# Side-chain swaps in a minibinder against a Moraxella protein

The target is the thioesterase putative domain-containing protein from Moraxella.

Target sequence: MMKPLSYFLDRIPAASSLDIRVLEHDASCVRLLLPYQGNTNHHQTMFGGSLSLATTLAGWAILYENVPKVDGNIVIKSSQMRYLAPAPSDVEVVAELDDMDCQSVKEAFERFGRARVNVVCRLYCDQKDVGHFSGIYVAIKPNDTHQ

Starting binder sequence: SMPPPDARGLDEAEVRRRFEEAARADGYTLRRMRVIDLDDEGYVRVRAVVSDADGALYDVLWVYFGEDARSLLVMRRIN

Folding the sequences together gives this model.
Amino acid sequence: MMKPLSYFLDRIPAASSLDIRVLEHDASCVRLLLPYQGNTNHHQTMFGGSLSLATTLAGWAILYENVPKVDGNIVIKSSQMRYLAPAPSDVEVVAELDDMDCQSVKEAFERFGRARVNVVCRLYCDQKDVGHFSGIYVAIKPNDTHQ
Amino acid sequence: SMPPPDARGLDEAEVRRRFEEAARADGYTLRRMRVIDLDDEGYVRVRAVVSDADGALYDVLWVYFGEDARSLLVMRRIN
């Protein structure tokens, strides 16, 4: 039985400390809520570090939704974040993959034991675009011969 | 299609040339193409539209993993 996404999120203290919540998750979309409460900067807007963590996690999560047999063996290789506007309230983080990217990731993981994908996340505050994230992730099949 | 010996150091023009050559060898005509990813580790990702001799159009995602000389092609008919 493959572990649910919540199993991994509950085992990441930084995600728990920020009170990040999953609103929606499947192979094509992961939507997270980053609450304003507990994540403010000294200007009374969302802390950029909290935004980066939430988008990093959303990209991790959508790759996991596509290749759950990875058993959590997903790493981020690089990322870029653009902060477009301050966020004075809760932020929704949305990671999406289209069907062909989903199929490519699943097929690469099955055939080669690894998959690589660039995930784009968008950040919304009051339905307004406040940031864009791009991250390159690699999923690597666990090596059963090491057991 | 023949795996390339080493994709590291390719520029976008060479990626375009290689993809078009491979598509033509398989009986397709390239209609549109974009290099989505190209890095110094030889990872290449291309999104394209090709047509066959019967006029069918295909949305194409081509992925190449230069470090292992592996490639993957996903095609989906769109008309």

All structures and binding effects here are computed rather than measured, and may be mistaken.

## 1. Phe65Leu, Asp68Lys and Arg70Ile

What happens when the starting binder, our first reference, takes Phe65Leu, Asp68Lys and Arg70Ile?

Predicted binding is reduced. In the reference, binder Phe65 on strand 4 and Arg70 on strand 5 both rest against target Phe112, while Asp68, in the loop between them, grazes target Arg114. The variant cannot be placed reliably. Losing the aromatic ring may matter, but the three swaps cannot be separated.

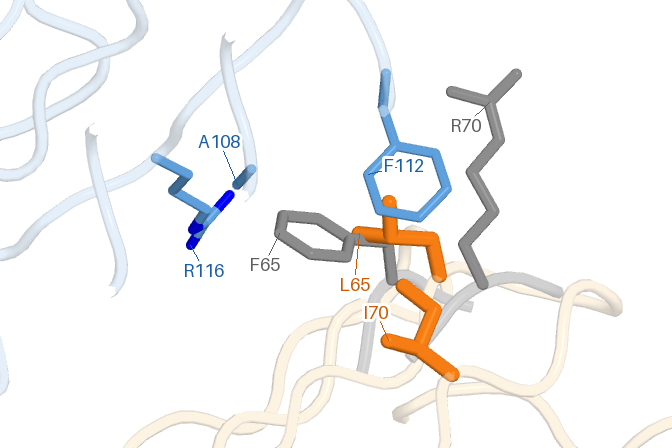
Phe65Leu and Arg70Ile near target Ala108, Phe112 and Arg116, with old side chains gray, new ones orange and target residues blue. Each close-up shows one of several predicted models, with close polar atoms joined by dashes; the text follows the consensus of the predictions, so the two can differ.

## 2. Leu72Val

How does Leu72Val, on the binder's fifth strand, fare?

It ranks better and becomes the reference. Leucine lies against Glu107, Ala108 and Arg111 of a target helix; valine keeps the first two and trades Arg111 for Ser104. Binder Phe65 also gains contact with target Arg116. The shorter, beta-branched side chain suits a strand and may let the sheet settle more snugly against the helix.

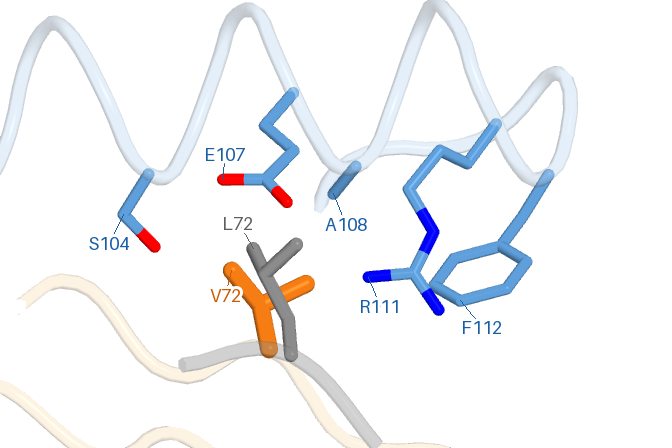
Leu72Val beside target Ser104, Glu107, Ala108, Arg111 and Phe112.

## 3. Tyr43Asn, Asp59Ile and Arg76Gly

What follows from making Tyr43Asn, Asp59Ile and Arg76Gly on strands 3, 4 and 5?

The variant ranks far worse, with no dependable pose. Before the swaps, binder Tyr43 lies against target Arg116 and hydrogen-bonds to the backbone of target Asn118. Binder Asp59 and Arg76 both touch target Met100, and the arginine forms a salt bridge with target Asp99. Removing the ring and the positive charge could weaken separate parts of the interface at once.

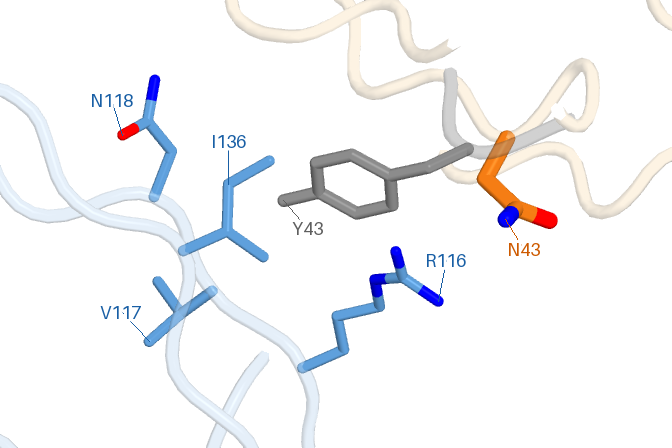
Tyr43Asn, laid onto the earlier design's pose, near target Arg116, Val117, Asn118 and Ile136.

## 4. Phe65Gly and Arg70Lys

Where do Phe65Gly and Arg70Lys leave the binder?

By the model, it is less likely to bind. Binder Phe65 sits against target Ala108, Phe112 and Arg116, and binder Arg70 also meets that target ring. The variant has no trustworthy placement. Lysine preserves charge, whereas glycine removes a side chain and loosens a strand, so position 65 is the likelier cause, though it is not changed alone.

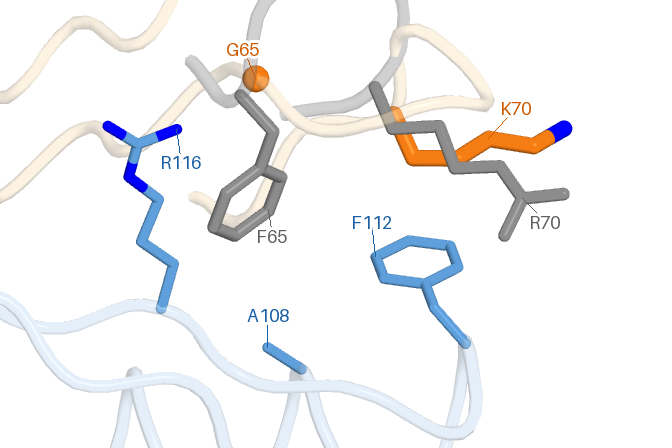
Phe65Gly and Arg70Lys with target Ala108, Phe112 and Arg116.

## 5. Val60Ile, Val63Thr and Arg70Ala

What is the effect of Val60Ile, Val63Thr and Arg70Ala?

Predicted binding is essentially unchanged, and the reference stays. On strand 4, binder positions 60 and 63 only brush target Met100 and Ser104, respectively, before and after. Binder Ala70 still touches target Phe112. Elsewhere, gains include a salt bridge from binder Asp68 to target Arg114, while binder Arg47 leaves target Met100. Arginine seems dispensable at 70, which strengthens the suspicion about position 65 in variants 1 and 4.

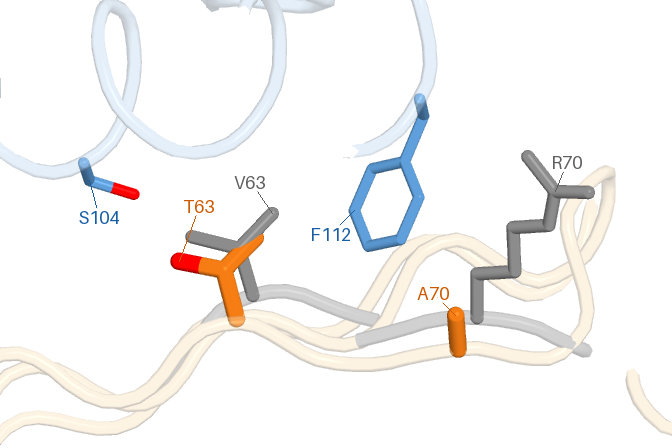
Arg70Ala and Val63Thr with target Ser104 and Phe112.

## 6. Asp37Asn

How does the model respond to Asp37Asn on strand 2?

Predicted binding is sharply reduced. Binder Asp37 touches and hydrogen-bonds to target Asn118. Asparagine is nearly the same size, but removes the charge and replaces an accepting oxygen with a donor group. That may upset the hydrogen bond or the attraction to a positive region of the target; without a reliable pose, the cause stays uncertain.

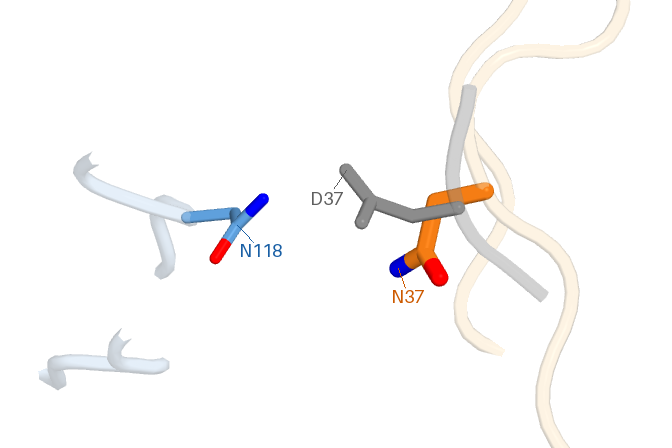
Asp37Asn next to target Asn118.

## 7. Leu61Phe

What does Leu61Phe on strand 4 do?

It makes the design much less likely to bind, by the model. Binder Leu61 nestles against Met100 and Asp101 near the start of the target helix, and the phenylalanine version finds no convincing pose. Both side chains are hydrophobic, so shape is the probable difficulty: a broad, rigid ring may not fit between sheet and helix.

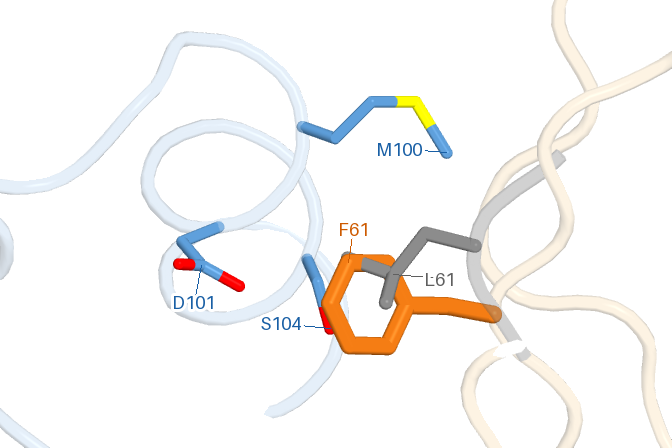
Leu61Phe with target Met100, Asp101 and Ser104.

## 8. Arg47Asn and Arg70Glu

How do Arg47Asn and Arg70Glu affect the ranking?

This pair ranks far worse and leaves the pose unresolved. Binder Arg47, on strand 3, forms a salt bridge with target Asp98 and touches target Met100; binder Arg70 leans on target Phe112. Short, neutral asparagine cannot replace that bridge. Since alanine is tolerated at 70, suspicion falls on position 47, although glutamate could carry its own penalty.

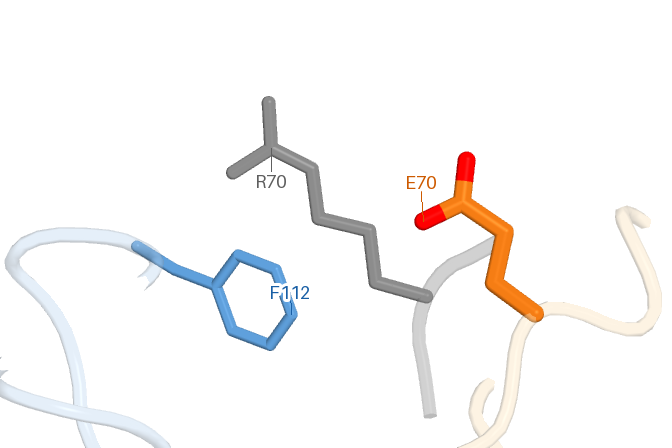
Arg70Glu, laid onto the earlier design's pose, beside target Phe112.

## 9. Asp59Ala

What comes of Asp59Ala on strand 4?

Predicted binding is improved, and this variant becomes the reference. Alanine keeps the contact with target Met100. Binder Arg47 leaves that methionine and adds a salt bridge to target Asp101, binder Glu41 pairs with target Lys77, and binder Arg76 hydrogen-bonds to target Gln103. A methyl group plausibly suits a methionine surrounded by aspartates better than another negative charge does.

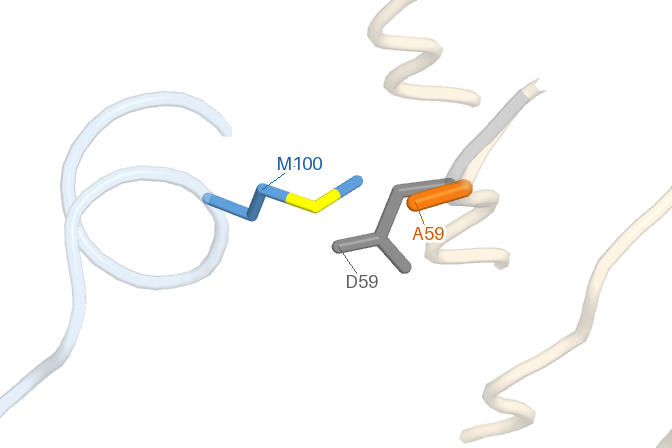
Asp59Ala beside target Met100.

## 10. Phe65Tyr

How does Phe65Tyr compare with the reference?

It ranks about the same and is not kept. Binder Phe65 contacts target Ala108 and Arg116; tyrosine retains both and adds target Phe112, which binder Val72 now reaches too. The site appears to accept either ring, with no clear predicted benefit from the added contacts.

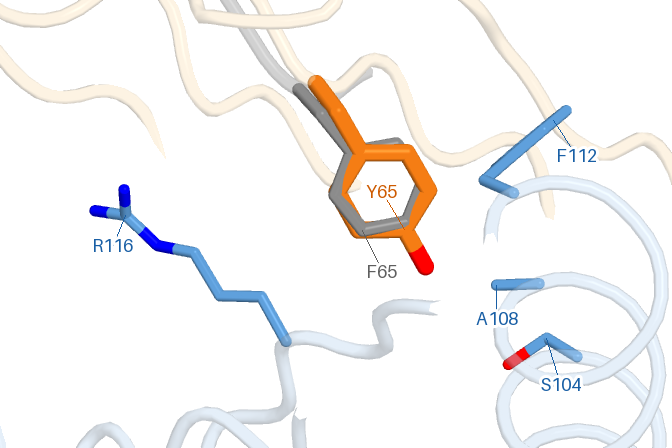
Phe65Tyr among target Ser104, Ala108, Phe112 and Arg116.

## 11. Arg45Lys, Leu61Tyr and Asp68Tyr

What if Arg45Lys, Leu61Tyr and Asp68Tyr are combined?

Predicted binding is greatly reduced, and no credible pose emerges. In the reference, binder Arg45 and Asp68 form salt bridges with target Asp101 and Arg114, respectively, while binder Leu61 meets target Met100 and Asp101. Crowding by a ring at 61 would agree with variant 7, but the other swaps may contribute.

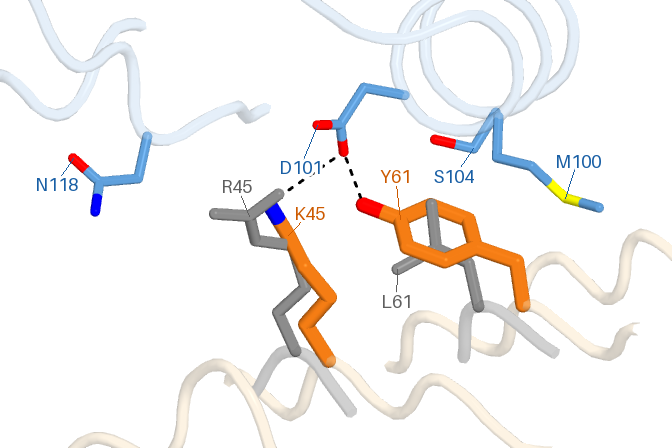
Leu61Tyr and Arg45Lys near target Met100, Asp101, Ser104 and Asn118.

## 12. Ile36Pro, Phe65Tyr and Arg76Lys

Where does a variant with Ile36Pro, Phe65Tyr and Arg76Lys rank?

It ranks better, and all three swaps enter the reference. Binder Tyr65 keeps target Ala108 and Arg116, adds target Phe112 and Ala115, and hydrogen-bonds to the Arg116 backbone. Binder Lys76 preserves the salt bridge to target Asp99 and the contact with Met100, but loses the hydrogen bond to Gln103.

Binder Arg70 and Ser71 gain hydrogen bonds to target Arg111, while binder Asp37 loses its bond to target Asn118, so that bond alone seems unlikely to explain variant 6. Binder position 36 makes no lasting target contact either way, though proline may stiffen its loop. Tyrosine alone is neutral, so the gain appears to need at least one companion swap.

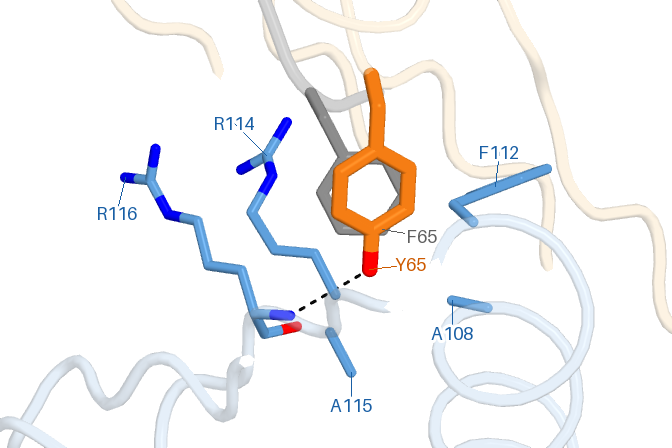
Phe65Tyr with target Ala108, Phe112, Arg114, Ala115 and Arg116.

## 13. Asp11Asn and Glu67Arg

What do the loop swaps Asp11Asn and Glu67Arg bring?

They leave predicted binding about level, so the reference stands. Binder position 11 has no stable target contact. Binder Glu67 forms a salt bridge with target Arg114, whereas arginine lies against it despite their like charges. Arginines can stack, which may offset the lost bridge.

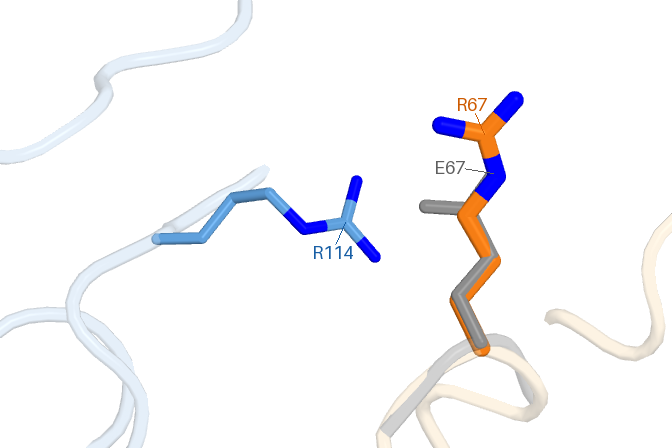
Glu67Arg next to target Arg114.

## 14. Ala59Pro

How does the design fare with Ala59Pro?

It ranks far worse. Binder Ala59 touches target Met100, but the proline variant cannot be positioned with confidence. Proline lacks a backbone amide hydrogen and restricts backbone angles, so it probably distorts strand 4. Being small and nonpolar is apparently not enough here.

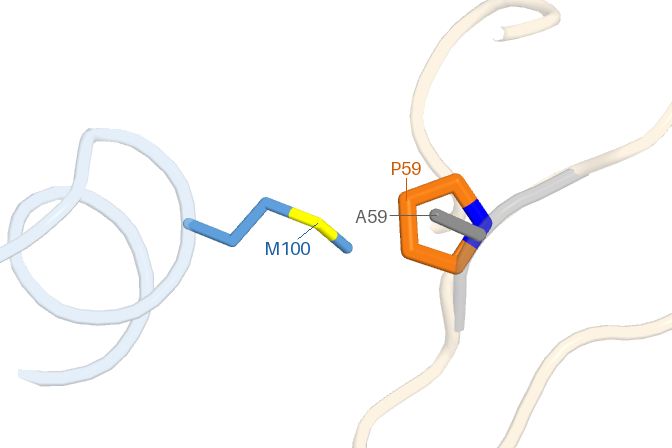
Ala59Pro, laid onto the earlier design's pose, beside target Met100.

## 15. Arg45Ser and Glu67Arg

What results from pairing Arg45Ser on strand 3 with Glu67Arg?

The model finds this variant more likely to bind, and it becomes the reference. Binder Ser45 gives up the salt bridge to target Asp101, and binder Arg67 again trades a bridge for contact with target Arg114. Binder Asp68 gains target Phe112, while binder Leu61 loses target Asp101 and Ser104, and binder Arg70 its hydrogen bond to target Arg111.

These changes, mostly losses, do not explain the improvement. Variant 13 points toward Arg45Ser as the source, but that swap is not tested alone.

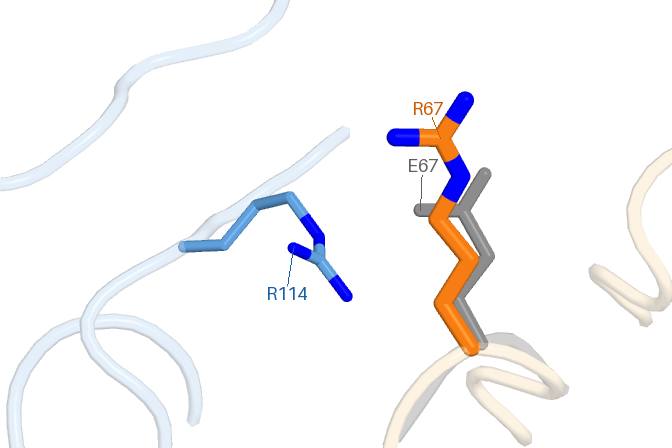
Glu67Arg alongside target Arg114.

## 16. Glu14Gln and Glu20Ala

What happens with Glu14Gln and Glu20Ala in the binder's first helix?

The ranking hardly moves, and neither swap is kept. Neither position holds a target contact before or after. A salt bridge appears between binder Glu41 and target Lys77, without evident benefit.

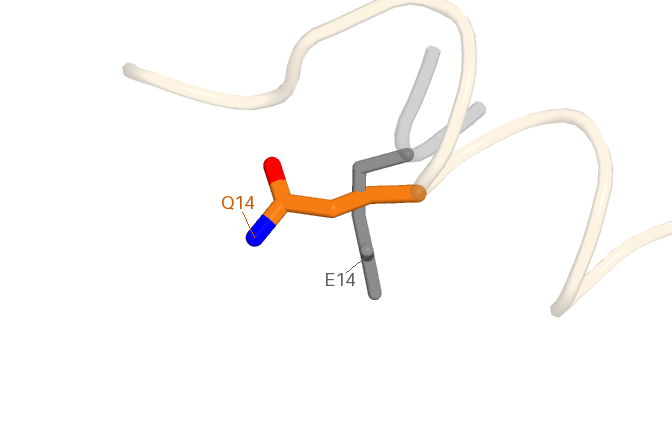
Glu14Gln, with no target residue near enough to draw.

## 17. Arg17Glu and Asp54Ser

How do Arg17Glu in that helix and Asp54Ser in a loop compare with the reference?

Predicted binding is practically unchanged, and the reference is retained. Neither the old nor the new side chains engage the target consistently, which probably explains why even a charge reversal matters so little.

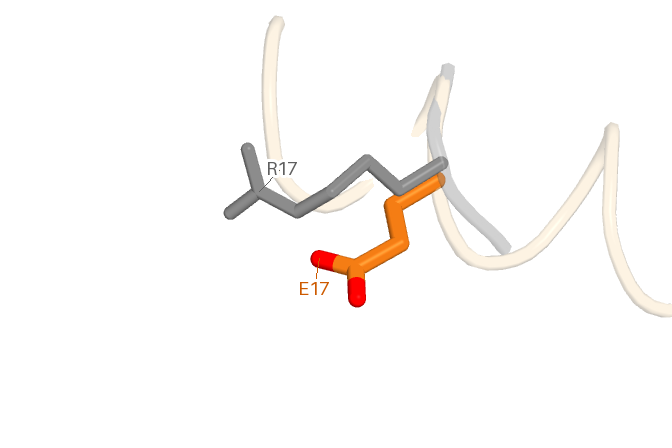
Arg17Glu, with no target residue within drawing range.

## What the predictions favor

The best design overall is variant 15: SMPPPDARGLDEAEVRRRFEEAARADGYTLRRMRVPDLDDEGYVSVRAVVSDADGALYAVLWVYYGRDARSVLVMKRIN

It carries Ile36Pro, Arg45Ser, Asp59Ala, Phe65Tyr, Glu67Arg, Leu72Val and Arg76Lys, ranks far better than the start, and has a confidently predicted interface.

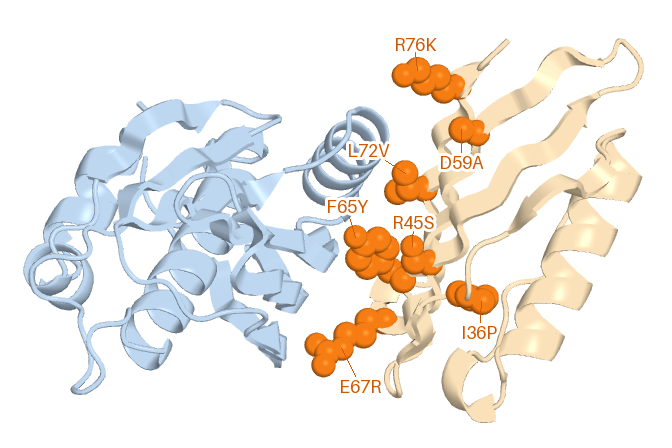
The final complex, with the target pale blue, the binder pale orange and side chains that differ from the start as orange spheres.

Along the target helix, the predictions favor compact aliphatic side chains: binder Ala59 and Leu61 against target Met100, binder Val74 against target Met100, Gln103 and Ser104, and binder Val72 around target Ala108. They favor an aromatic ring at binder position 65, among target Ala108, Phe112 and Arg116, with binder Tyr43 also covering that arginine.

Complementary charges border this patch. Binder Arg47 and Lys76 meet the target's Asp98, Asp99 and Asp101, while binder Asp39 and Asp68 meet target Arg116 and Arg114, though none of these pairings is tested alone. Salt bridges from binder positions 45 and 67 appear optional.

The clearest things to avoid in the binder, by the model, are a ring at 61, proline at 59 and asparagine in place of Asp37. Combined swaps also caution against removing the rings at 43 and 65 or the positive charges at 47 and 76.